Variants of a minibinder against a polymerase nucleotidyl transferase domain-containing protein

The target, a polymerase nucleotidyl transferase domain-containing protein or one domain of it: MRLEEIRQRRADIADLGRRYGAGRIRVFGSVARGEERPDSDIDFLVDLKPGYDMFRQRLPLAEELGEMLHHPVDVLPEHELNPHLREQILREAVDL

The starting minibinder, 89 residues long: SKAESRRHVRLAIGQARRILRKIADKKPDEAERLDKRLREVSVDDPDEVTDILKQVAAVARGASPRMFHRASTLLPAFEGLAAAEEAAQ

The predicted pose of the binder on its target:
């Protein structure tokens, strides 16, 4: 799924984020770099507060985004970024 | 509740299968074996799911730092959920 197509749903994505406590939602990975294949996941970088509930917030958000977009979706909180990958992900991440 | 617990187990299974898909090019045999276990495991068997998640993390460690980090975050969150439900009985 191309970044431009995801941006057409930005309001709906933001609404889902707010429902699950995720404020800022960005895209990173192959979609952000324009290197996605048809079967590529959509990687979302989200602002969830430390101590959030994985099974009531992050994972249901990912499930509903995947249903909305009809593509596999990963959701990764910014504070959970691997320190070795943090700078790379933040450089490529784009706002919707 | 039992329905909420089953949903949480299903979510954990789904996340583990996504991790395996992302490392399959580096660890194809291991990813297929664990994905088969995840396709077959009962949502009513969280101890078996825990065992599979441990092995997913172990395989990811040799394949992808990003996927290892995800598995290493998922596993303790799932274990905490199972322990909290057991204590509530």
């Amino acid at each position: 799924m191309r970044l431009e197509e995801i941006r057409q749903r930005r309001a709906d994505i933001a609404d889902l984020g707010r429902r699950y406590g995720a404020g800022r939602i960005r895209v990173f990975g192959s979609v952000a770099r324009g290197e996605e294949r048809p079967d590529s996941d959509i990687d979302f970088l989200v602002d969830l507060k430390p101590g959030y509930d994985m099974f009531r917030q992050r994972l249901p958000l990912a499930e509903e985004l995947g249903e909305m977009l009809h593509h596999p979706v990963d959701v990764l909180p910014e504070h959970e970024l691997n320190p070795h990958l943090r700078e790379q992900i933040l450089r490529e991440a784009v706002d919707l | 509740s039992k329905a909420e617990s089953r949903r949480h187990v299903r979510l954990a299974i789904g996340q583990a299968r996504r991790i395996l898909r992302k490392i399959a090019d580096k660890k194809p045999d291991e990813a297929e074996r664990l994905d088969k276990r995840l396709r077959e495991v009962s949502v009513d068997d969280p101890d078996e799911v825990t065992d599979i998640l441990k092995q997913v993390a172990a395989v990811a460690r040799g394949a992808s730092p990003r996927m290892f980090h995800r598995a290493s975050t998922l596993l303790p969150a799932f274990e905490g959920l199972a322990a909290a439900e057991e204590a509530a009985q």

The site on the target had three parts. A helical face presented Met54, Phe55, Leu59 and Pro60, bordered by Arg56, Arg58 and Glu63. An acidic patch comprised Asp41 in a loop and Asp43 and Asp74 in strands, and a second hydrophobic surface included Phe28, Leu76, Leu81 and Leu85. The binder lay across the site with helices 1 and 4.

All structures and outcomes here were computed rather than measured, with changes in binding read from how a structure prediction model rated each variant's interface. Every mutation was made in the binder, and each variant was built on, and compared with, the best design so far.

1. The helix 1 pair p.His8Tyr and p.Arg21Asn came out behind the starting design in the prediction and was dropped. Tyr8 kept the histidine's contact with target Phe55 and added packing and a hydrogen bond to target Arg56. Asn21 gave up the arginine's salt bridge to target Asp41 and its contact with Pro72, while binder Arg66 moved off target Leu85. The losses may have outweighed the gain in this design, but neither mutation could be blamed separately.

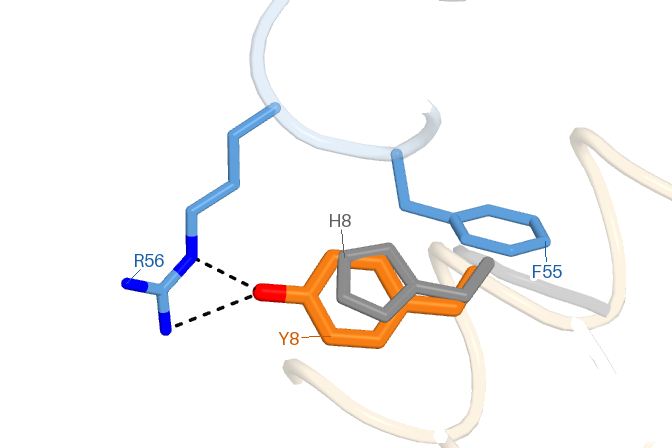
The p.His8Tyr site, with the old side chain in gray, the new one in orange, and target Phe55 and Arg56 in blue. These views use one predicted model apiece and draw its polar contacts as dashes; the discussion ignores those that don't recur across predictions.

2. Combining p.Ala12Asn with p.Arg21Asn, again in helix 1, gave a variant that underperformed badly in silico and was set aside. The model could not place it reliably, so there were no new contacts to inspect. Binder Ala12 had rested against target Phe55, where a larger, polar amide might have been hard to accommodate, although position 21 had changed as well.

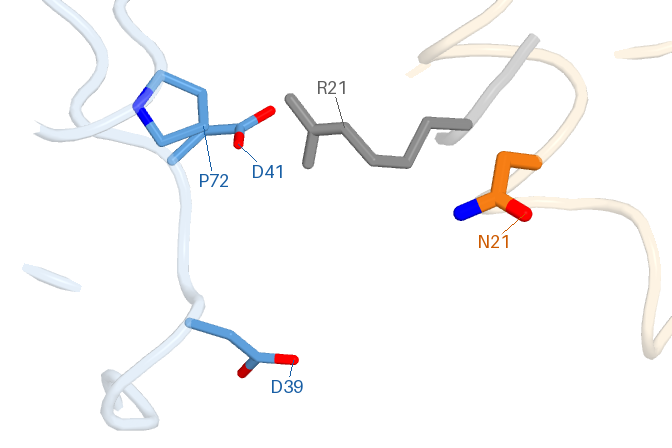
The p.Arg21Asn site with target Asp39, Asp41 and Pro72.

3. With p.His8Met in helix 1 and p.His69Gln in helix 4, the design fell behind in the prediction, and the starting sequence stayed. The flexible Met8 reached beyond target Phe55 to Leu59 and Pro60. Gln69 traded the histidine's hydrogen bond to the backbone of target Glu80 for one to that of Asn82, and lay against target Leu76, Leu81 and Leu85. The whole binder shifted, however: despite new polar contacts from helix 4, its Glu4 lost target Arg56, and its Leu11 left target Leu59 and Pro60. The local gains may have come at the expense of how helix 1 sat.

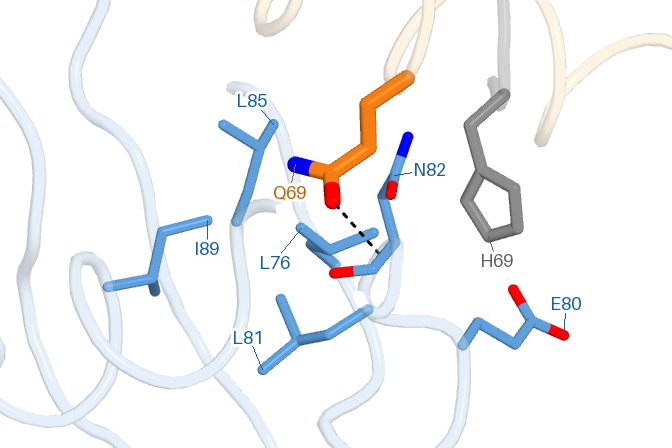
The p.His69Gln site with target Leu76, Glu80, Leu81, Asn82, Leu85 and Ile89.

4. The helix 4 mutations p.Arg66Lys and p.Leu74Phe came out far behind in the prediction and were discarded. No trustworthy arrangement of the complex emerged. Binder Arg66 had touched target Phe28 and Leu85 and paired with Asp43, while binder Leu74 had only grazed target Met54, Phe55 and Leu59. That light contact need not have meant there was room for a rigid ring, though crowding could not be distinguished from an effect of the lysine.

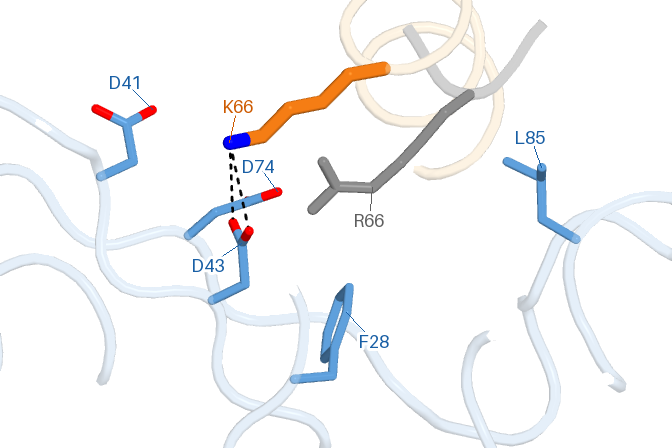
The p.Arg66Lys site with target Phe28, Asp41, Asp43, Asp74 and Leu85.

5. A variant carrying p.Arg10His in helix 1 and p.Phe78Val in helix 4 underperformed by a wide margin in silico and was not kept. Its position on the target was also uncertain. Binder Arg10 had made no lasting contact, whereas binder Phe78 had been one of several side chains around target Phe55. Valine is shorter and less suited to a helix, which made it the likelier cause, but it was not tested alone.

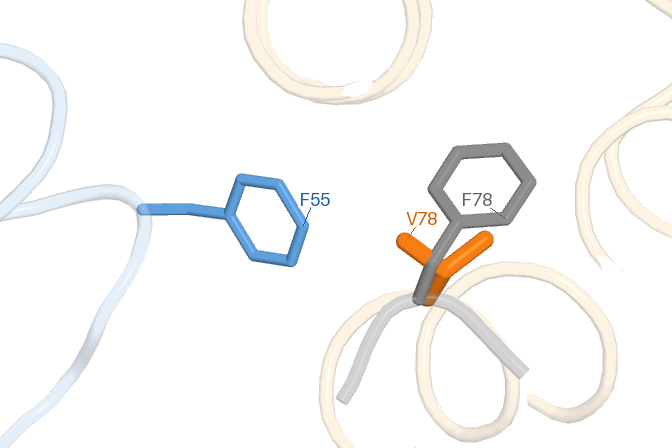
The p.Phe78Val site with target Phe55.

6. On its own, p.Arg66Leu in helix 4 came out far ahead in the prediction and gave the new best design so far. The arginine's salt bridge to target Asp43 disappeared, and the leucine only brushed target Phe28, Leu76, Leu85 and Ile89. Nearby, binder His69 exchanged its backbone hydrogen bond to target Glu80 and its contact with Asn82 for packing against target Leu81 and Leu85. A compact nonpolar side chain probably suited these hydrophobic surroundings better than a long charged one, and may have let the histidine settle against them.

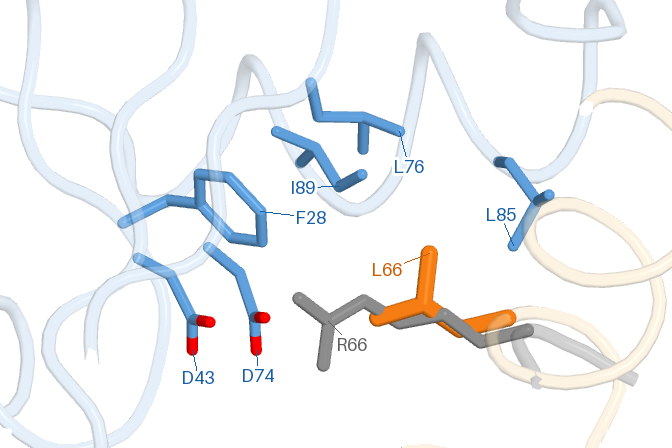
The p.Arg66Leu site with target Phe28, Asp43, Asp74, Leu76, Leu85 and Ile89.

7. Near the start of helix 1, p.Glu4Tyr left the design far behind in the prediction, so the glutamate stayed. Glu4 had formed a salt bridge with target Arg56, and the tyrosine found no stable partner. This suggested that a polar link to the arginine helped hold this end of the helix, or that a bulky ring fitted poorly there.

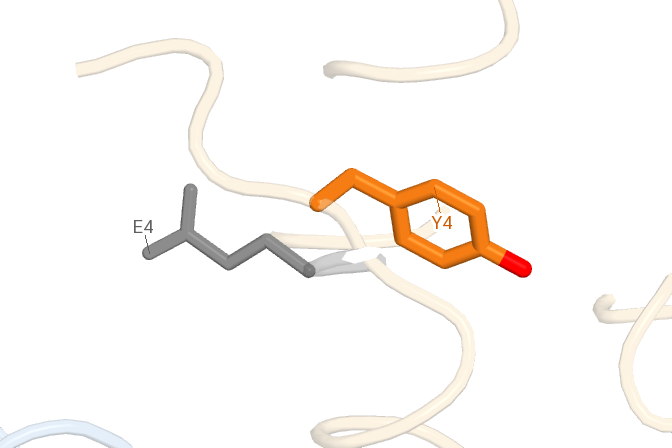
The p.Glu4Tyr site, with the old binder laid onto the new pose.

8. Tried alone on the Leu66 design, p.His8Tyr came out about level in the prediction and was not adopted. Both rings lay against target Phe55 and Arg56. The histidine's hydrogen bond to the Phe55 backbone gave way to one from the tyrosine to Arg56, apparently an even trade. This pointed toward Asn21 as the liability in variant 1, although the background had since changed.

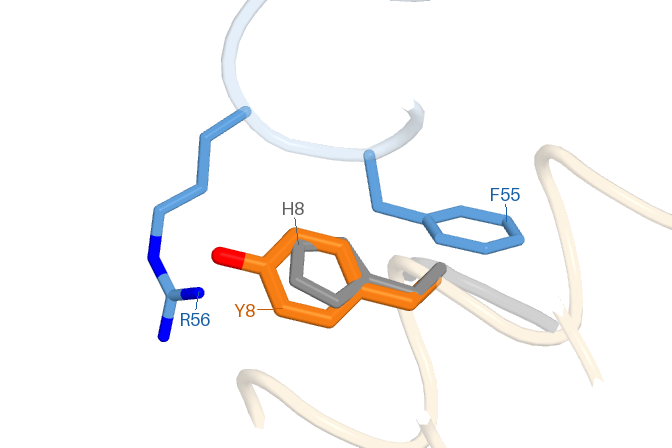
The p.His8Tyr site with target Phe55 and Arg56.

9. Together, p.Arg18Lys in helix 1 and p.Ala77Ser in helix 4 underperformed heavily in silico and were dropped. Arg18 had bridged to target Asp41 and Asp74, touched Pro72 and hydrogen-bonded to the Val73 backbone. Lysine kept the charge but scarcely reached target Val73 and Asp74, plausibly because its single amine could not span several partners as a guanidinium group does. The more polar Ser77 also lost the alanine's contact with target Met54, so either mutation or both could have mattered.

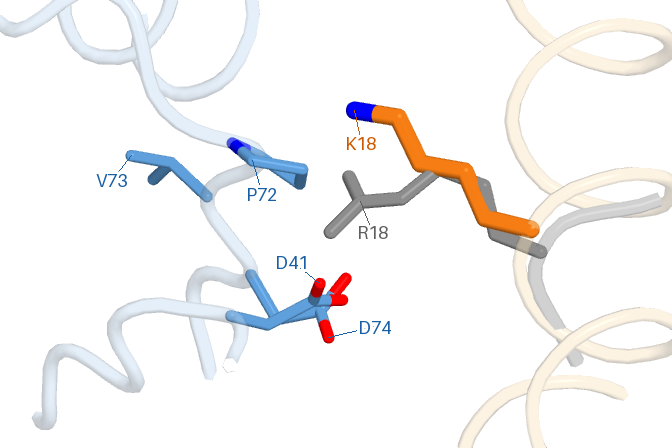
The p.Arg18Lys site with target Asp41, Pro72, Val73 and Asp74.

10. The helix 1 mutations p.His8Phe and p.Lys22Arg outperformed the best design so far in silico, and both were carried forward. Phe8 stayed against target Phe55 and Arg56 without the histidine's hydrogen bond. In the preceding design Lys22 had paired only with target Asp41, whereas Arg22 reached Asp41, Asp43 and Asp74. Binder His69 also picked up target Leu76. Broader engagement of the acidic patch was a reasonable explanation, though no variant isolated it.

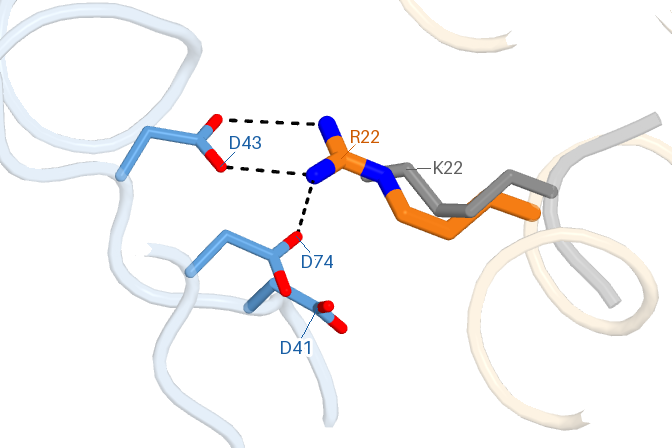
The p.Lys22Arg site with target Asp41, Asp43 and Asp74.

11. Pairing p.Gln15Tyr in helix 1 with p.His69Lys in helix 4 put the variant far behind in the prediction, and neither was retained. Tyr15 kept the contact with target Leu59 and added hydrogen bonds to target Arg58 and Asp74, but binder Arg18 lost target Pro72 and Val73, and binder Thr73 lost target Arg58. Where His69 had covered target Leu76, Glu80, Leu81 and Leu85, the lysine merely skimmed Glu80. The tyrosine may have displaced its neighbours, and a charged amine was probably a poor substitute for a ring among leucines.

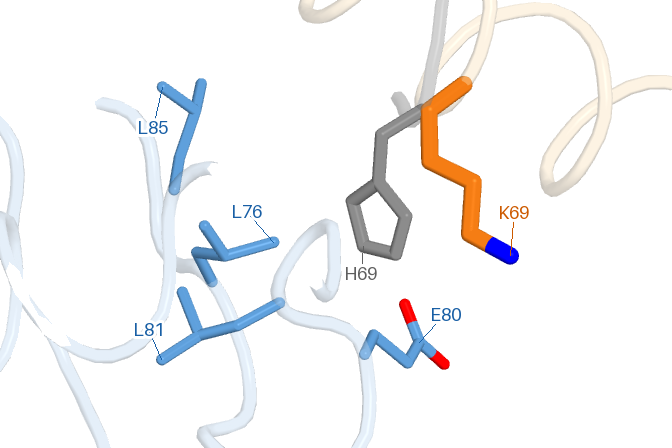
The p.His69Lys site with target Leu76, Glu80, Leu81 and Leu85.

12. With p.Arg70Ile and p.Glu85Ile, both in helix 4, the variant came out ahead in the prediction and became the best design so far. Ile70 gave up the salt bridge to target Asp74 but stayed against that residue and added target Leu76. Binder Gln15 gained a hydrogen bond to target Asp74 and binder Ala77 met target Phe55, while a few helix 1 contacts lapsed, including the Arg22 salt bridge to target Asp41. Binder position 85 had no persistent contact either way. Better nonpolar packing at position 70 was the more visible explanation, but an indirect effect of Ile85 remained possible.

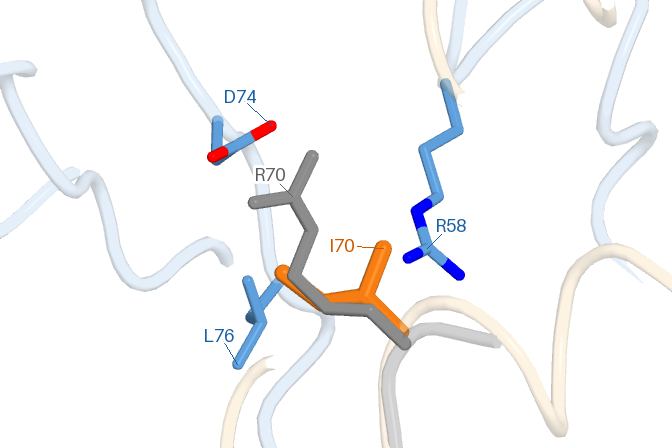
The p.Arg70Ile site with target Arg58, Asp74 and Leu76.

13. The helix 4 combination of p.Leu66Arg and p.Ala88Glu underperformed in silico and was set aside. Arg66 touched target Phe28, as the leucine had, and recovered its salt bridge to target Asp43; binder Arg22 regained its own to target Asp41. Binder position 88 stayed clear of the target. Although Glu88 could have contributed, the result agreed with variant 6, where leucine was preferred despite the salt bridge that arginine offered.

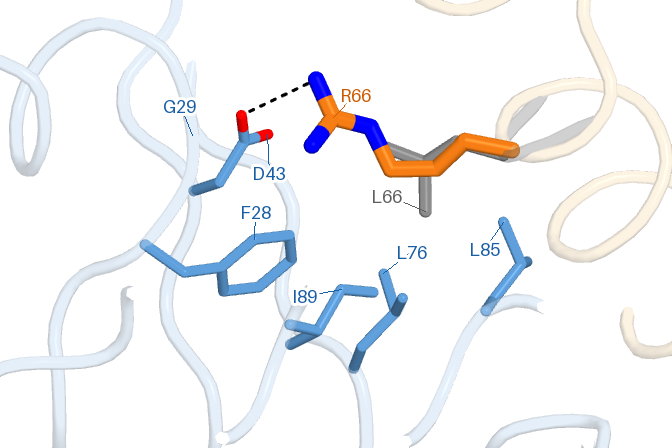
The p.Leu66Arg site with target Phe28, Gly29, Asp43, Leu76, Leu85 and Ile89.

14. The single helix 1 mutation p.Glu4Gln left the prediction essentially unchanged, and Glu4 was kept. A hydrogen bond to target Arg56 replaced the salt bridge. Set beside the tyrosine of variant 7, this suggested that a slender polar side chain able to reach the arginine mattered more than a negative charge.

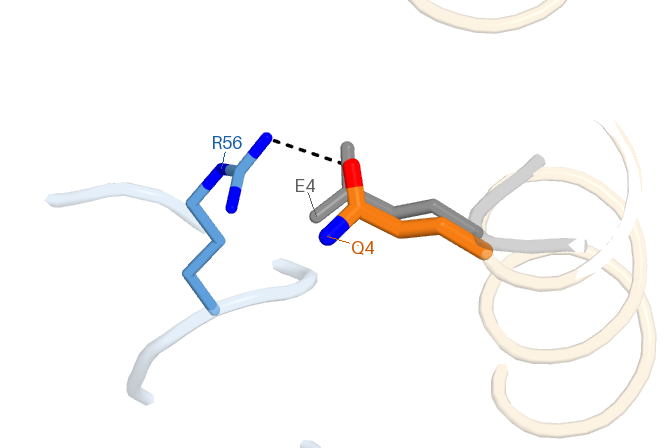
The p.Glu4Gln site with target Arg56.

15. Introducing p.Arg7Pro into helix 1 made no appreciable difference in silico, and it was not carried forward. Arg7 had paired with target Glu63 in the starting design, but by now only grazed target Phe55 and Pro60, and the proline made no sustained contact. Proline usually disrupts a helix; it may have been tolerated because it lay near the amino terminus.

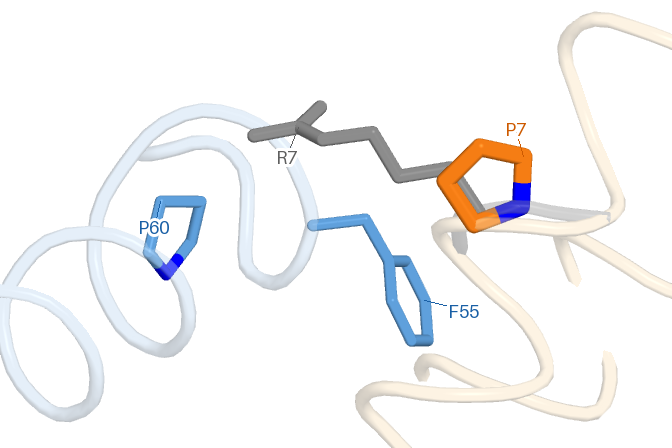
The p.Arg7Pro site with target Phe55 and Pro60.

16. The helix 1 pair p.Phe8His and p.Gln15Leu finished roughly even in the prediction, leaving the best design so far in place. His8 lay against target Phe55 and Arg56 as the phenylalanine had. Leu15 could not make the glutamine's hydrogen bond to target Asp74 and touched that residue and Leu59 only lightly. Binder Arg18 lost its bond to the target Val73 backbone, and binder Ile70 drew away from target Asp74. The contacts did not explain why these losses cost so little.

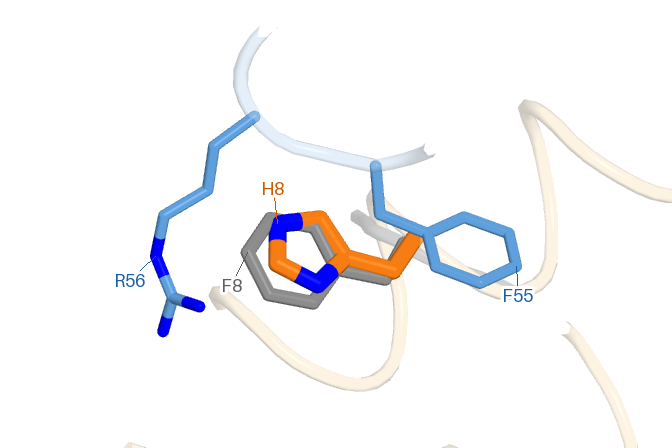
The p.Phe8His site with target Phe55 and Arg56.

17. A variant with p.Phe8Gly and p.Arg21Glu, both in helix 1, performed about the same in silico and was not adopted. Gly8 kept only a trace of contact with target Phe55, Glu21 lost target Asp41 and Pro72, and binder Arg18 again released the target Val73 backbone. Neither replaced side chain appeared essential in this design. If Asn21 had been costly earlier, that might have reflected asparagine's low helix propensity or a starting interface with less to spare.

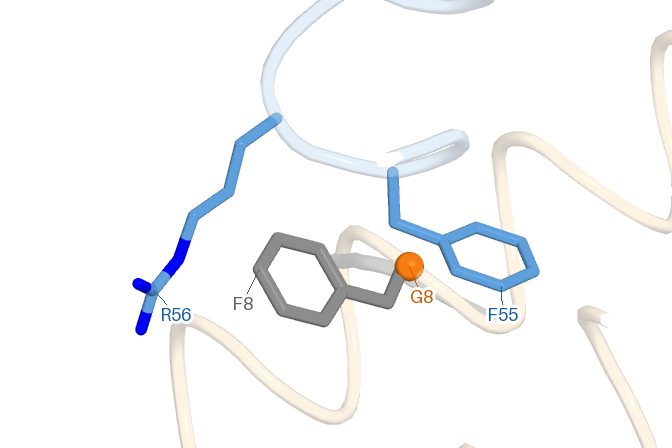
The p.Phe8Gly site with target Phe55 and Arg56.

The best design overall was variant 12, which carried p.His8Phe, p.Lys22Arg, p.Arg66Leu, p.Arg70Ile and p.Glu85Ile. It came out far ahead of the starting design in the prediction, with a confidently modelled interface.

Its sequence: SKAESRRFVRLAIGQARRILRRIADKKPDEAERLDKRLREVSVDDPDEVTDILKQVAAVARGASPLMFHIASTLLPAFEGLAAAIEAAQ

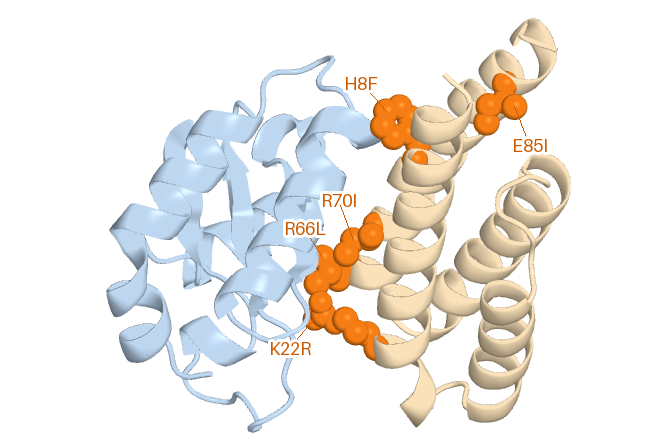
The whole final complex, with the target in pale blue, the binder in pale orange, and the side chains that differ from the start as orange spheres.

Over the target's Phe28 and neighbouring leucines, the predictions favored uncharged side chains from binder helix 4: leucine at 66, histidine at 69 and isoleucine at 70. The evidence was firmest for Leu66, the only gain traced to a single mutation. At the acidic patch they favored arginines at binder positions 18 and 22, each able to engage several partners, although both comparisons with lysine involved a second mutation.

On the target's helical face, the favored design covered Met54, Phe55 and Leu59 with the binder's nonpolar Leu11, Ala77, Phe78 and Leu81, and either glutamate or glutamine at binder position 4 served to reach target Arg56. Binder positions 7 and 8 were permissive, and positions 15 and 21 accepted leucine and glutamate in paired variants of the best design.

The predictions argued most directly against tyrosine at binder position 4 and arginine at 66. Less directly, through paired mutations, they disfavored asparagine at 12 or 21, tyrosine at 15, lysine at 18, 66 or 69, glutamine at 69, phenylalanine at 74, serine at 77 and valine at 78. Overall, they favored a binder that met the target's aspartates with arginines from helix 1 and its hydrophobic surfaces with uncharged side chains, even at the price of a salt bridge.